# Fitting a minibinder to shikimate kinase

The starting design is a 75-residue, four-helix minibinder that lies against shikimate kinase from Gemmatimonadota. Its first and third helices supply most of the contacts, with help from the second helix and the turn into the fourth.

Target sequence: MTESAVNRVVLVGFMGAGKTSVGRALAAQLGWRFFDLDHEIVSRSGRSIRDWFSDLGESAFRREEASVAQELLSEDEIVLATGGGWAAEPGRLSRLHASTLSVWLEVDAEESLRRAGRDVIERPLLSRDIGVQAARGLLESRRTAYALASLRVDTNGKSIEDVTSHILENFELSAVKTEPQ

Starting binder sequence: MSDEEIKEKLRKLAQKFSSGKWSFARFRYRVKVLFRENKSEMSPEFIEELEDFIDFLSREHPASEALAEALEEQQ

Here is the predicted structure of the unmutated complex.
């Protein structure tokens, strides 16, 4: 029996889940390349995400996001951290190649805002309760899509090292189980 | 509408979204409408914060939800 090899990891989840930090640590431990999808879009275009939306529009950004992700996911030995909305598109995770391990880094809404929303928190006129309610609604609207990931890892109360180790343990188990079924 | 009145209305919109009454597309649309219709009454500081909030929502808006938003507007 030949074992199926996991050749790529895609990290998905809500903002503040630690996709970039965990992804970088995971890639370092595997000896693989790390990519952050938003950073790649910015680097290739020379245009910030905000300027993408203001100058070219949301549809243009989403098309570029899909195109860059597709290109990166054709590579071997990579870890890709994705934006919170990328995996929410219907069919996105279920259509990944069998050699790609998708990992949902789970975070609750309040912690998500605390980790990712520091700039929002330091804006006193827009109260935190509005941000929390929006984050809860958004996370719930995306939960079914994220749940299609092959591996679910709770990040609440855990260090980057803890989360990374958990993925590596399941990476070995997933490599054994990623035989096409 | 004053900054505080707009903030209270935004809170109610967020509650409808978090409770499941509204889709993300409807919530985002309503926030953008509230901003557009009241921008001239807002302080510059509040405008900046609400623009940042709308940008945050836009980053989380998948393409399929843009279509759903357009269809809801056609009712």
């Amino acid at each position: 029996m030949t074992e199926s090899a996991v050749n790529r990891v895609v990290l998905v989840g809500f903002m503040g889940a630690g996709k970039t930090s965990v992804g970088r640590a995971l890639a370092a431990q595997l000896g693989w390349r790390f990519f952050d999808l938003d950073h790649e879009i910015v680097s290739r275009s020379g245009r910030s995400i905000r300027d993408w939306f203001s100058d070219l529009g949301e549809s243009a950004f989403r098309r570029e996001e899909a195109s860059v992700a597709q290109e990166l996911l054709s590579e071997d030995e990579i870890v890709l951290a994705t934006g919170g909305g990328w995996a929410a598109e219907p069919g996105r995770l279920s259509r990944l190649h069998a050699s790609t391990l998708s990992v949902w880094l789970e975070v609750d809404a309040e912690e998500s805002l605390r980790r990712a929303g520091r700039d929002v928190i330091e804006r006193p006129l827009l109260s935190r309760d509005i941000g929390v309610q929006a984050a809860r609604g958004l996370l719930e609207s995306r939960r079914t899509a994220y749940a299609l990931a092959s591996l679910r890892v709770d990040t609440n109360g855990k260090s980057i090292e803890d989360v990374t180790s958990h993925i590596l343990e399941n990476f070995e188990l997933s490599a054994v189980k990623t035989e096409p079924q | 509408m004053s900054d505080e009145e707009i903030k209270e209305k935004l809170r109610k919109l967020a509650q409808k979204f978090s409770s499941g009454k509204w889709s993300f597309a409807r919530f985002r649309y309503r926030v953008k409408v509230l901003f557009r219709e009241n921008k001239s009454e807002m302080s510059p500081e509040f405008i900046e914060e609400l623009e940042d909030f709308i940008d945050f929502l836009s980053r989380e808006h998948p393409a399929s939800e843009a279509l759903a938003e357009a269809l809801e507007e056609q009712q």

Helix 1 follows the target from L125 to L138, while helix 3 runs from the loop around target R123 toward R62 and R142. All structures and binding outcomes here come from computed models of the complex, not from measurements. Each mutant is made from, and compared with, the working design, meaning the best one so far.

## Helix 1 and its neighbours

Binder S18 rests against target Q133 and hydrogen-bonds to it. What does S18H do? The modelled interface deteriorates sharply, and the binder can no longer be placed reliably. The histidine ring may be too bulky for this spot.

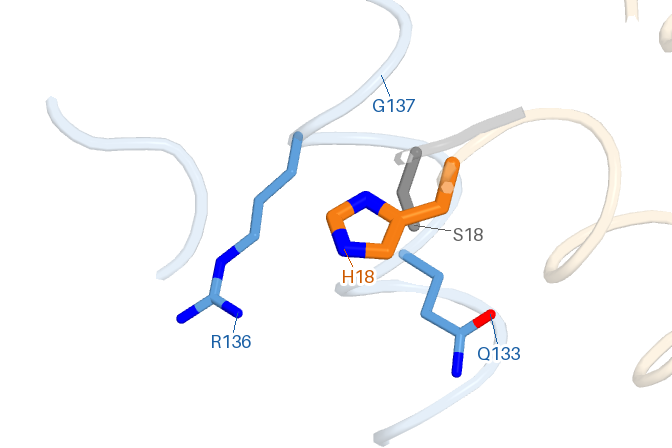
S18H, with the old side chain in gray, the new one in orange, and target Q133, R136 and G137 in blue. Only one of the repeated predictions is pictured each time, with dashes for its possible hydrogen bonds; the text follows the consensus of the predictions, so the two can differ.

Binder R11 hydrogen-bonds to target S127, lies against D129 and I130, and forms a salt bridge with D129. How does R11H fare? Predicted affinity decreases. Histidine keeps the hydrogen bond and the packing but loses the salt bridge, which suggests that arginine's positive charge is useful here.

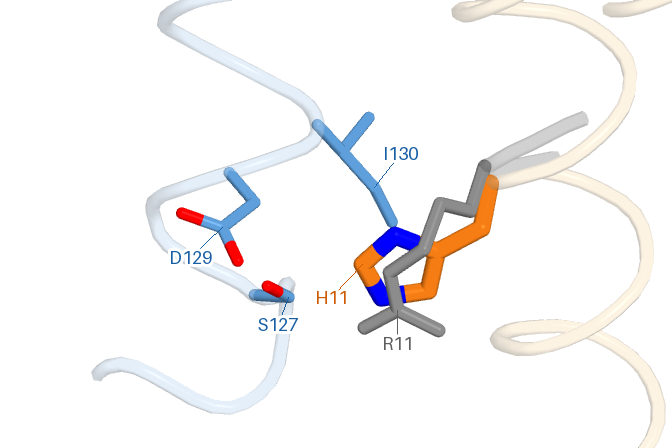
R11H beside target S127, D129 and I130.

What about S18G, which removes the serine side chain lying against target Q133? The modelled interface improves, and this mutant becomes the working design. Glycine only grazes target Q133, R136 and G137, while binder F56 gains contact with target L138. Having no side chain at 18 may let the surfaces settle together more comfortably.

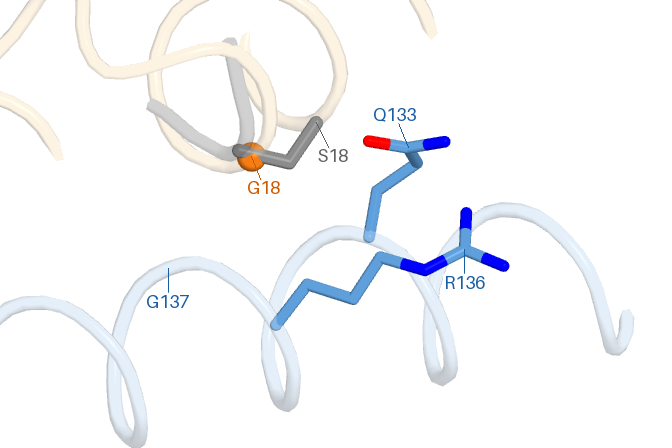
S18G beside target Q133, R136 and G137.

Binder L10 and A14 both touch target I130, and binder F46 covers target L125 and L126. What follows from L10Y+A14L+F46L? The mutant is a far poorer predicted binder, with no dependable docking position. Crowding around I130 and thinner cover over the leucines are both plausible, but their effects cannot be separated.

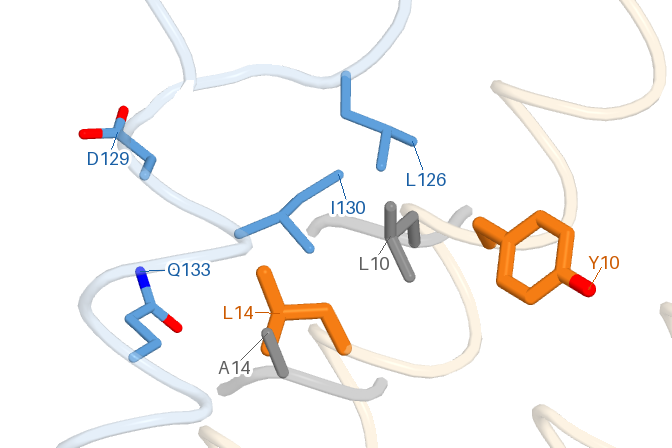
A14L and L10Y near target L126, D129, I130 and Q133.

Binder F17 sits on target A134, G137 and L138, and binder E45 brushes target L125. Binder E60 touches target L138 and hydrogen-bonds through its backbone to R142. Where does F17H+E45Q+E60D lead? Predicted affinity decreases steeply, and no convincing complex emerges. A more polar ring at 17 or a shorter side chain at 60 could weaken the packing around L138.

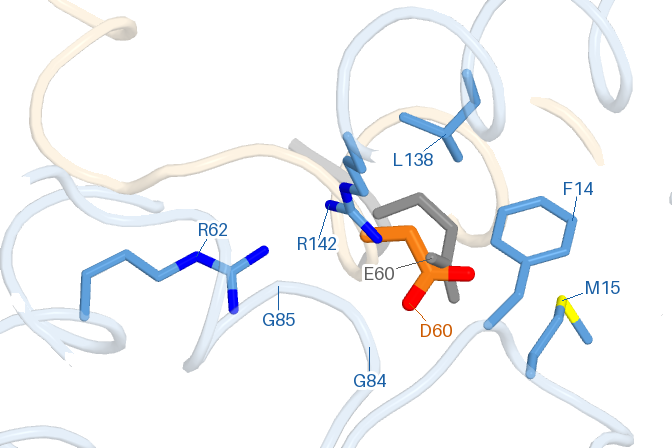
E60D among target residues including G84, L138 and R142.

## Helix 3, the adjoining loop and helix 1

Binder H61, in the loop after helix 3, leans on target E58 and hydrogen-bonds to it, while its backbone bonds to target R62. What is the effect of H61M? Predicted affinity increases, and the substitution is kept. Methionine retains only the backbone bond, but binder R59 now touches target I49, binder E60 presses against target R142, and binder S64 gains a hydrogen bond to target E89. The benefit probably comes from better seating of these neighbours.

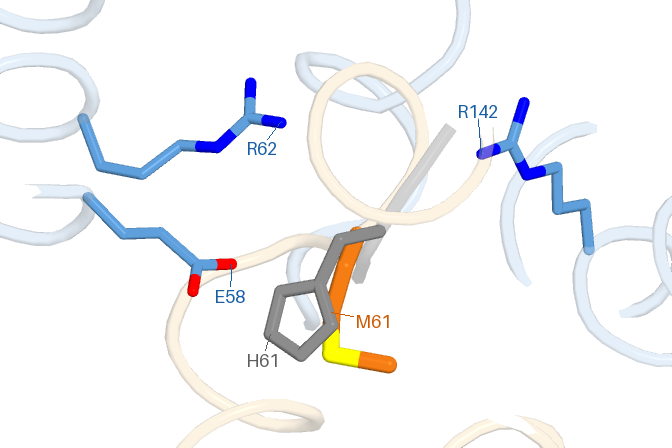
H61M with target E58, R62 and R142.

Binder F56 nestles among target M15, V120, I121 and L138. How does the interface respond to F56R? The mutant is a poorer predicted binder. Arginine hydrogen-bonds to the backbone of target D119 but gives up the hydrophobic contacts and brings its charge close to target R123. Binder D52 also loses its salt bridge to target R50. Lost packing and repulsion likely outweigh the new bond.

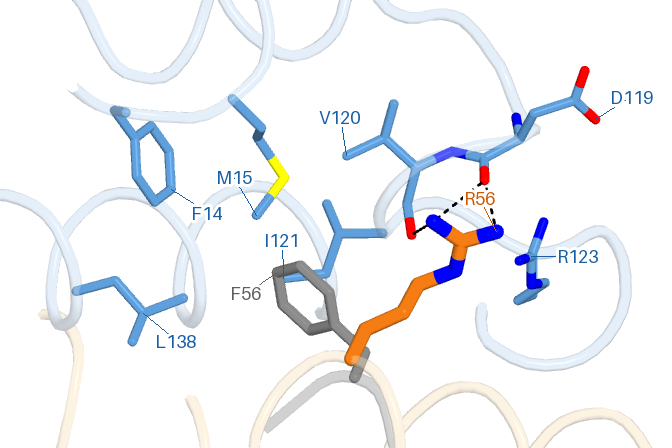
F56R among target M15, D119, V120, I121, R123 and L138.

Binder A14 meets target I130, while binder E45 and L57 only skim target L125 and L138, respectively. What happens with A14L+E45Q+L57P? The modelled interface deteriorates severely, leaving the binder's placement uncertain. Proline may disrupt helix 3, and leucine may crowd I130, although neither is tested alone.

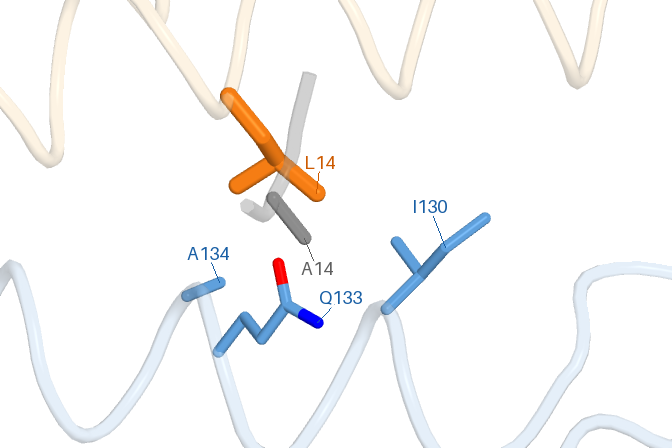
A14L facing target I130, Q133 and A134.

Binder G18 makes only glancing contact with target Q133, R136 and G137. How does G18H behave now that M61 is in place? It gives a much poorer predicted binder. Histidine packs against Q133 and R136, but binder A14 loses touch with target I130. As with S18H, bulk here seems to keep helix 1 from seating, so added contacts need not mean a better fit.

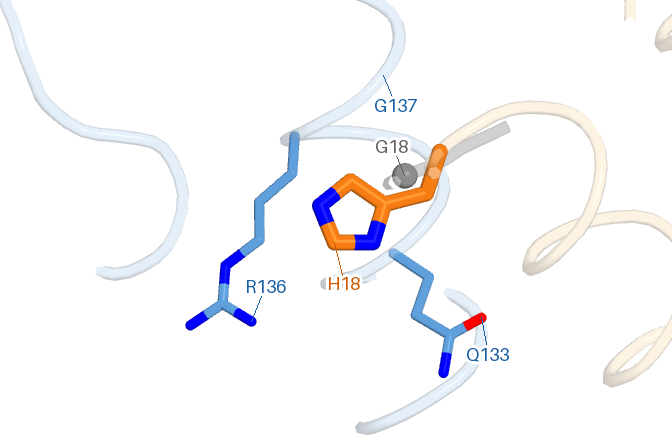
G18H beside target Q133, R136 and G137.

Binder F53 lies on target L126 and A134, and binder P62 on target A88 and E89. Binder S58 touches the target's own F53 and makes a backbone hydrogen bond to target R62. What comes of F53Y+S58Q+P62V? Predicted affinity decreases greatly, and the binder shifts. Tyrosine keeps only L126, glutamine hardly reaches the target, and valine moves onto target F53. Salt bridges from binder R28 to target E58 and binder D55 to target R50 vanish, suggesting a broad loss of fit.

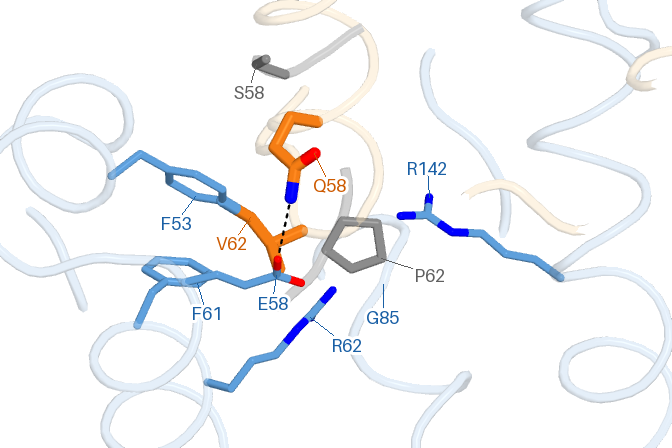
P62V and S58Q near target F53, E58 and R62, with the old binder laid onto the new pose.

Binder F17 covers target A134, G137 and L138. Binder D52 forms salt bridges with target R50 and R123, and binder D55 also pairs with R50. How does F17Y+D52Q+D55N compare? The modelled interface deteriorates markedly. Tyrosine preserves the packing and adds hydrogen bonds to the backbone of G137 and L138, but binder Q52 only hydrogen-bonds to R123, and binder N55 scarcely meets R50. The lost charges are the likelier cause, though tyrosine cannot be cleared.

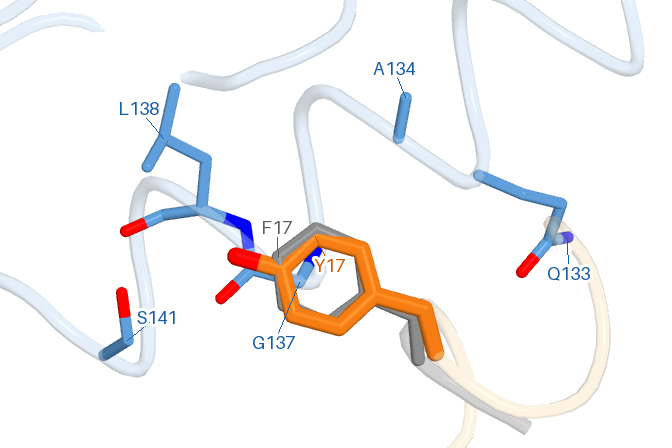
F17Y against target A134, G137, L138 and S141.

## The end of helix 3 and the start of helix 4

Binder R59 forms a salt bridge with target D38, rests on I49 and hydrogen-bonds through its backbone to R62. What does R59G bring? The mutant is a far poorer predicted binder. Glycine merely brushes R62, the binder moves, and binder D52 and D55 lose salt bridges to target R123 and R50, respectively. Missing side-chain contacts or a more flexible helix could be responsible.

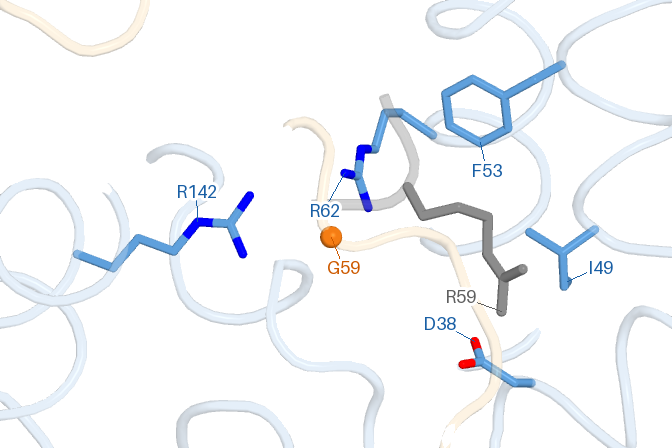
R59G with target D38, I49, F53 and R62.

And R59E, which reverses the charge that pairs with target D38? Predicted affinity is about the same, and the working design keeps arginine. Glutamate loses the salt bridge but holds the contact with target I49 and the backbone bond to R62. These appear to matter more than the charge.

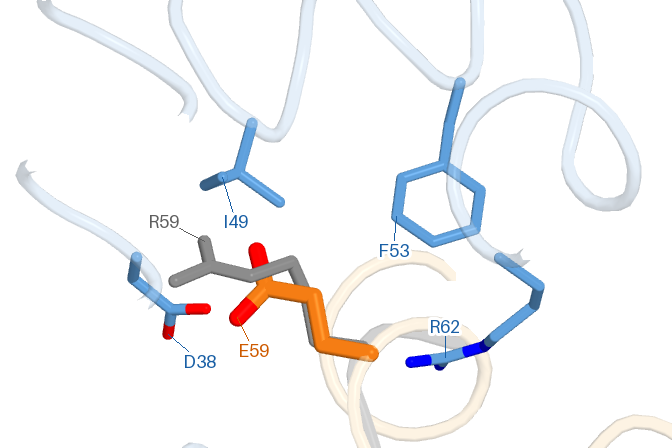
R59E with target D38, I49, F53 and R62.

Binder E60 touches target L138 and engages R142 through packing, a salt bridge and a backbone hydrogen bond. The backbone of binder A63 bonds to target E89, and binder A66 just reaches target E58. What results from E60Q+A63P+A66I? The modelled interface improves, and all three substitutions are carried forward. Glutamine trades the salt bridge for a hydrogen bond to R142, proline lies against target R62 and E89, and isoleucine against E58. Proline often suits the start of a helix and may steady this one, but the gain belongs to the set.

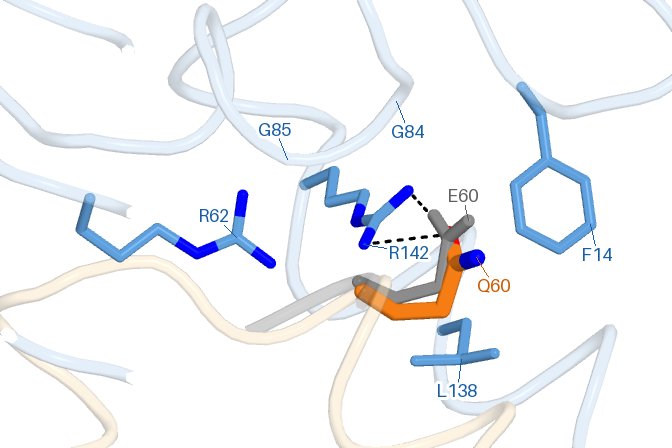
E60Q among target residues including R62, L138 and R142.

## The aromatic face and the edge around helix 4

Binder F17 spans target A134, G137 and L138, binder F24 also meets L138, and binder P63 sits on target R62 and E89. How does F17V+F24L+P63E turn out? Predicted affinity decreases sharply. Valine reaches only G137, while leucine still touches L138. Glutamate gains a salt bridge to target R63, but binder Q60 loses its side-chain bond to target R142. New polar contacts apparently cannot offset the losses, of which the ring at 17 may be the largest.

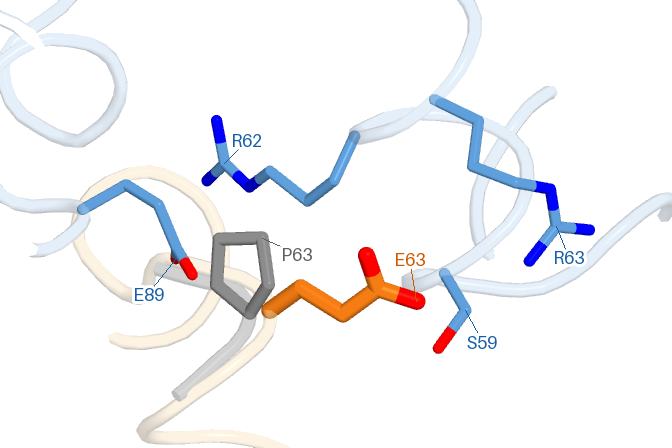
P63E near target S59, R62, R63 and E89.

Binder I66 rests against target E58. What does I66M do? The modelled interface is about as good as before, so isoleucine stays. Methionine touches target S59 as well as E58, suggesting that this edge accepts either shape and gains little from extra reach.

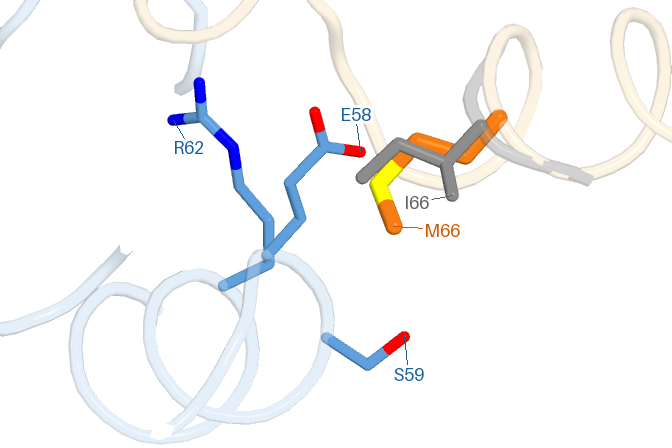
I66M beside target E58, S59 and R62.

Binder F27, on helix 2, makes only faint contact with target A134. What should we expect of F27L? The mutant is a much poorer predicted binder. Leucine has no consistent contact with the target, but so small a change in contacts does not explain the result. The ring may support the binder's own core.

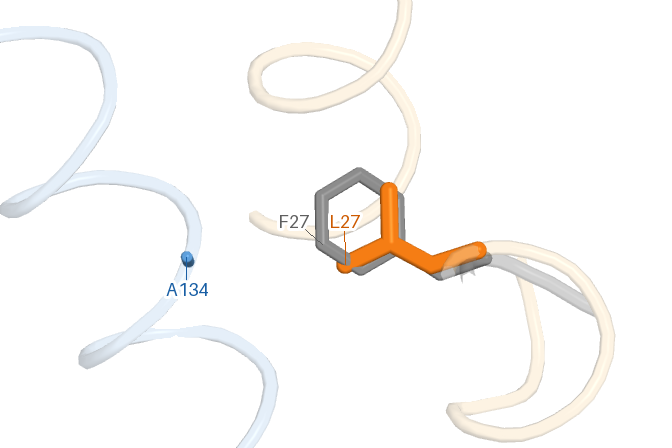
F27L near target A134.

Binder R59 now lies on target I49 and F53, still pairing with D38 and bonding through its backbone to R62. How does R59Q fare? Predicted affinity is essentially unchanged, and arginine remains. Like glutamate, glutamine keeps the I49 contact and the backbone bond, again suggesting that a long, helix-friendly side chain is enough.

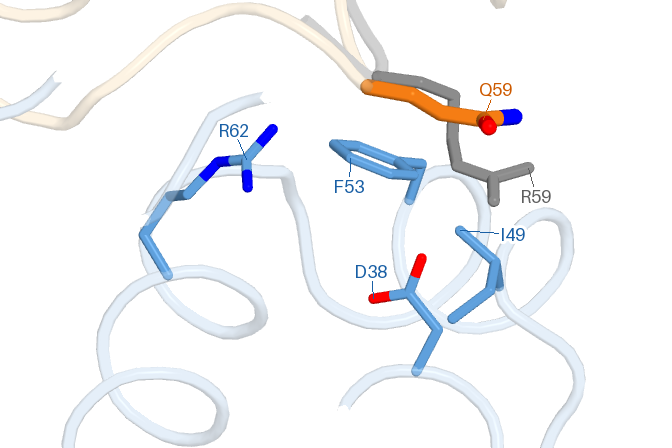
R59Q with target D38, I49, F53 and R62.

## The whole interface

The best design carries S18G+E60Q+H61M+A63P+A66I. It is a far better predicted binder than the starting design, and its interface is modelled with confidence.

Final binder sequence: MSDEEIKEKLRKLAQKFGSGKWSFARFRYRVKVLFRENKSEMSPEFIEELEDFIDFLSRQMPPSEILAEALEEQQ

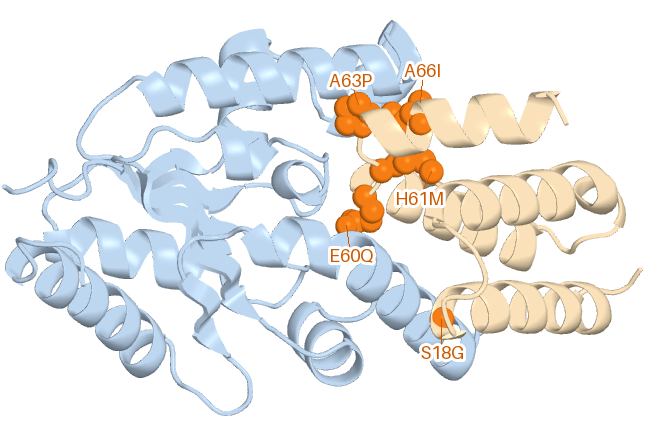
The final complex, with the target in pale blue, the binder in pale orange and the side chains that differ from the start as orange spheres.

The predictions favor broad hydrophobic cover of the target. Binder L10 and A14 sit on target I130, and binder F17, F24, F46 and F53 cover the stretch from target L125 to L138. Binder F56 fits among target M15, V120 and I121. Binder F27 is worth keeping despite its scant contact, and position 18 does best with glycine among the residues tried.

Charge appears useful at particular sites: arginine at binder 11 opposite target D129 and, less certainly, acids at binder 52 and 55 near target R123 and R50. Binder position 59 accepts a long side chain of either charge or none. Around the turn into helix 4, the models favor binder M61 and the combination of Q60, P63 and I66, facing target R62, R142, E89 and E58.

On the binder, the predictions argue against histidine at 11 or 18, leucine at 27, arginine at 56 and glycine at 59. On the weaker evidence of combined substitutions, they also discourage enlarging positions 10 and 14, replacing F17, or putting proline inside helix 3.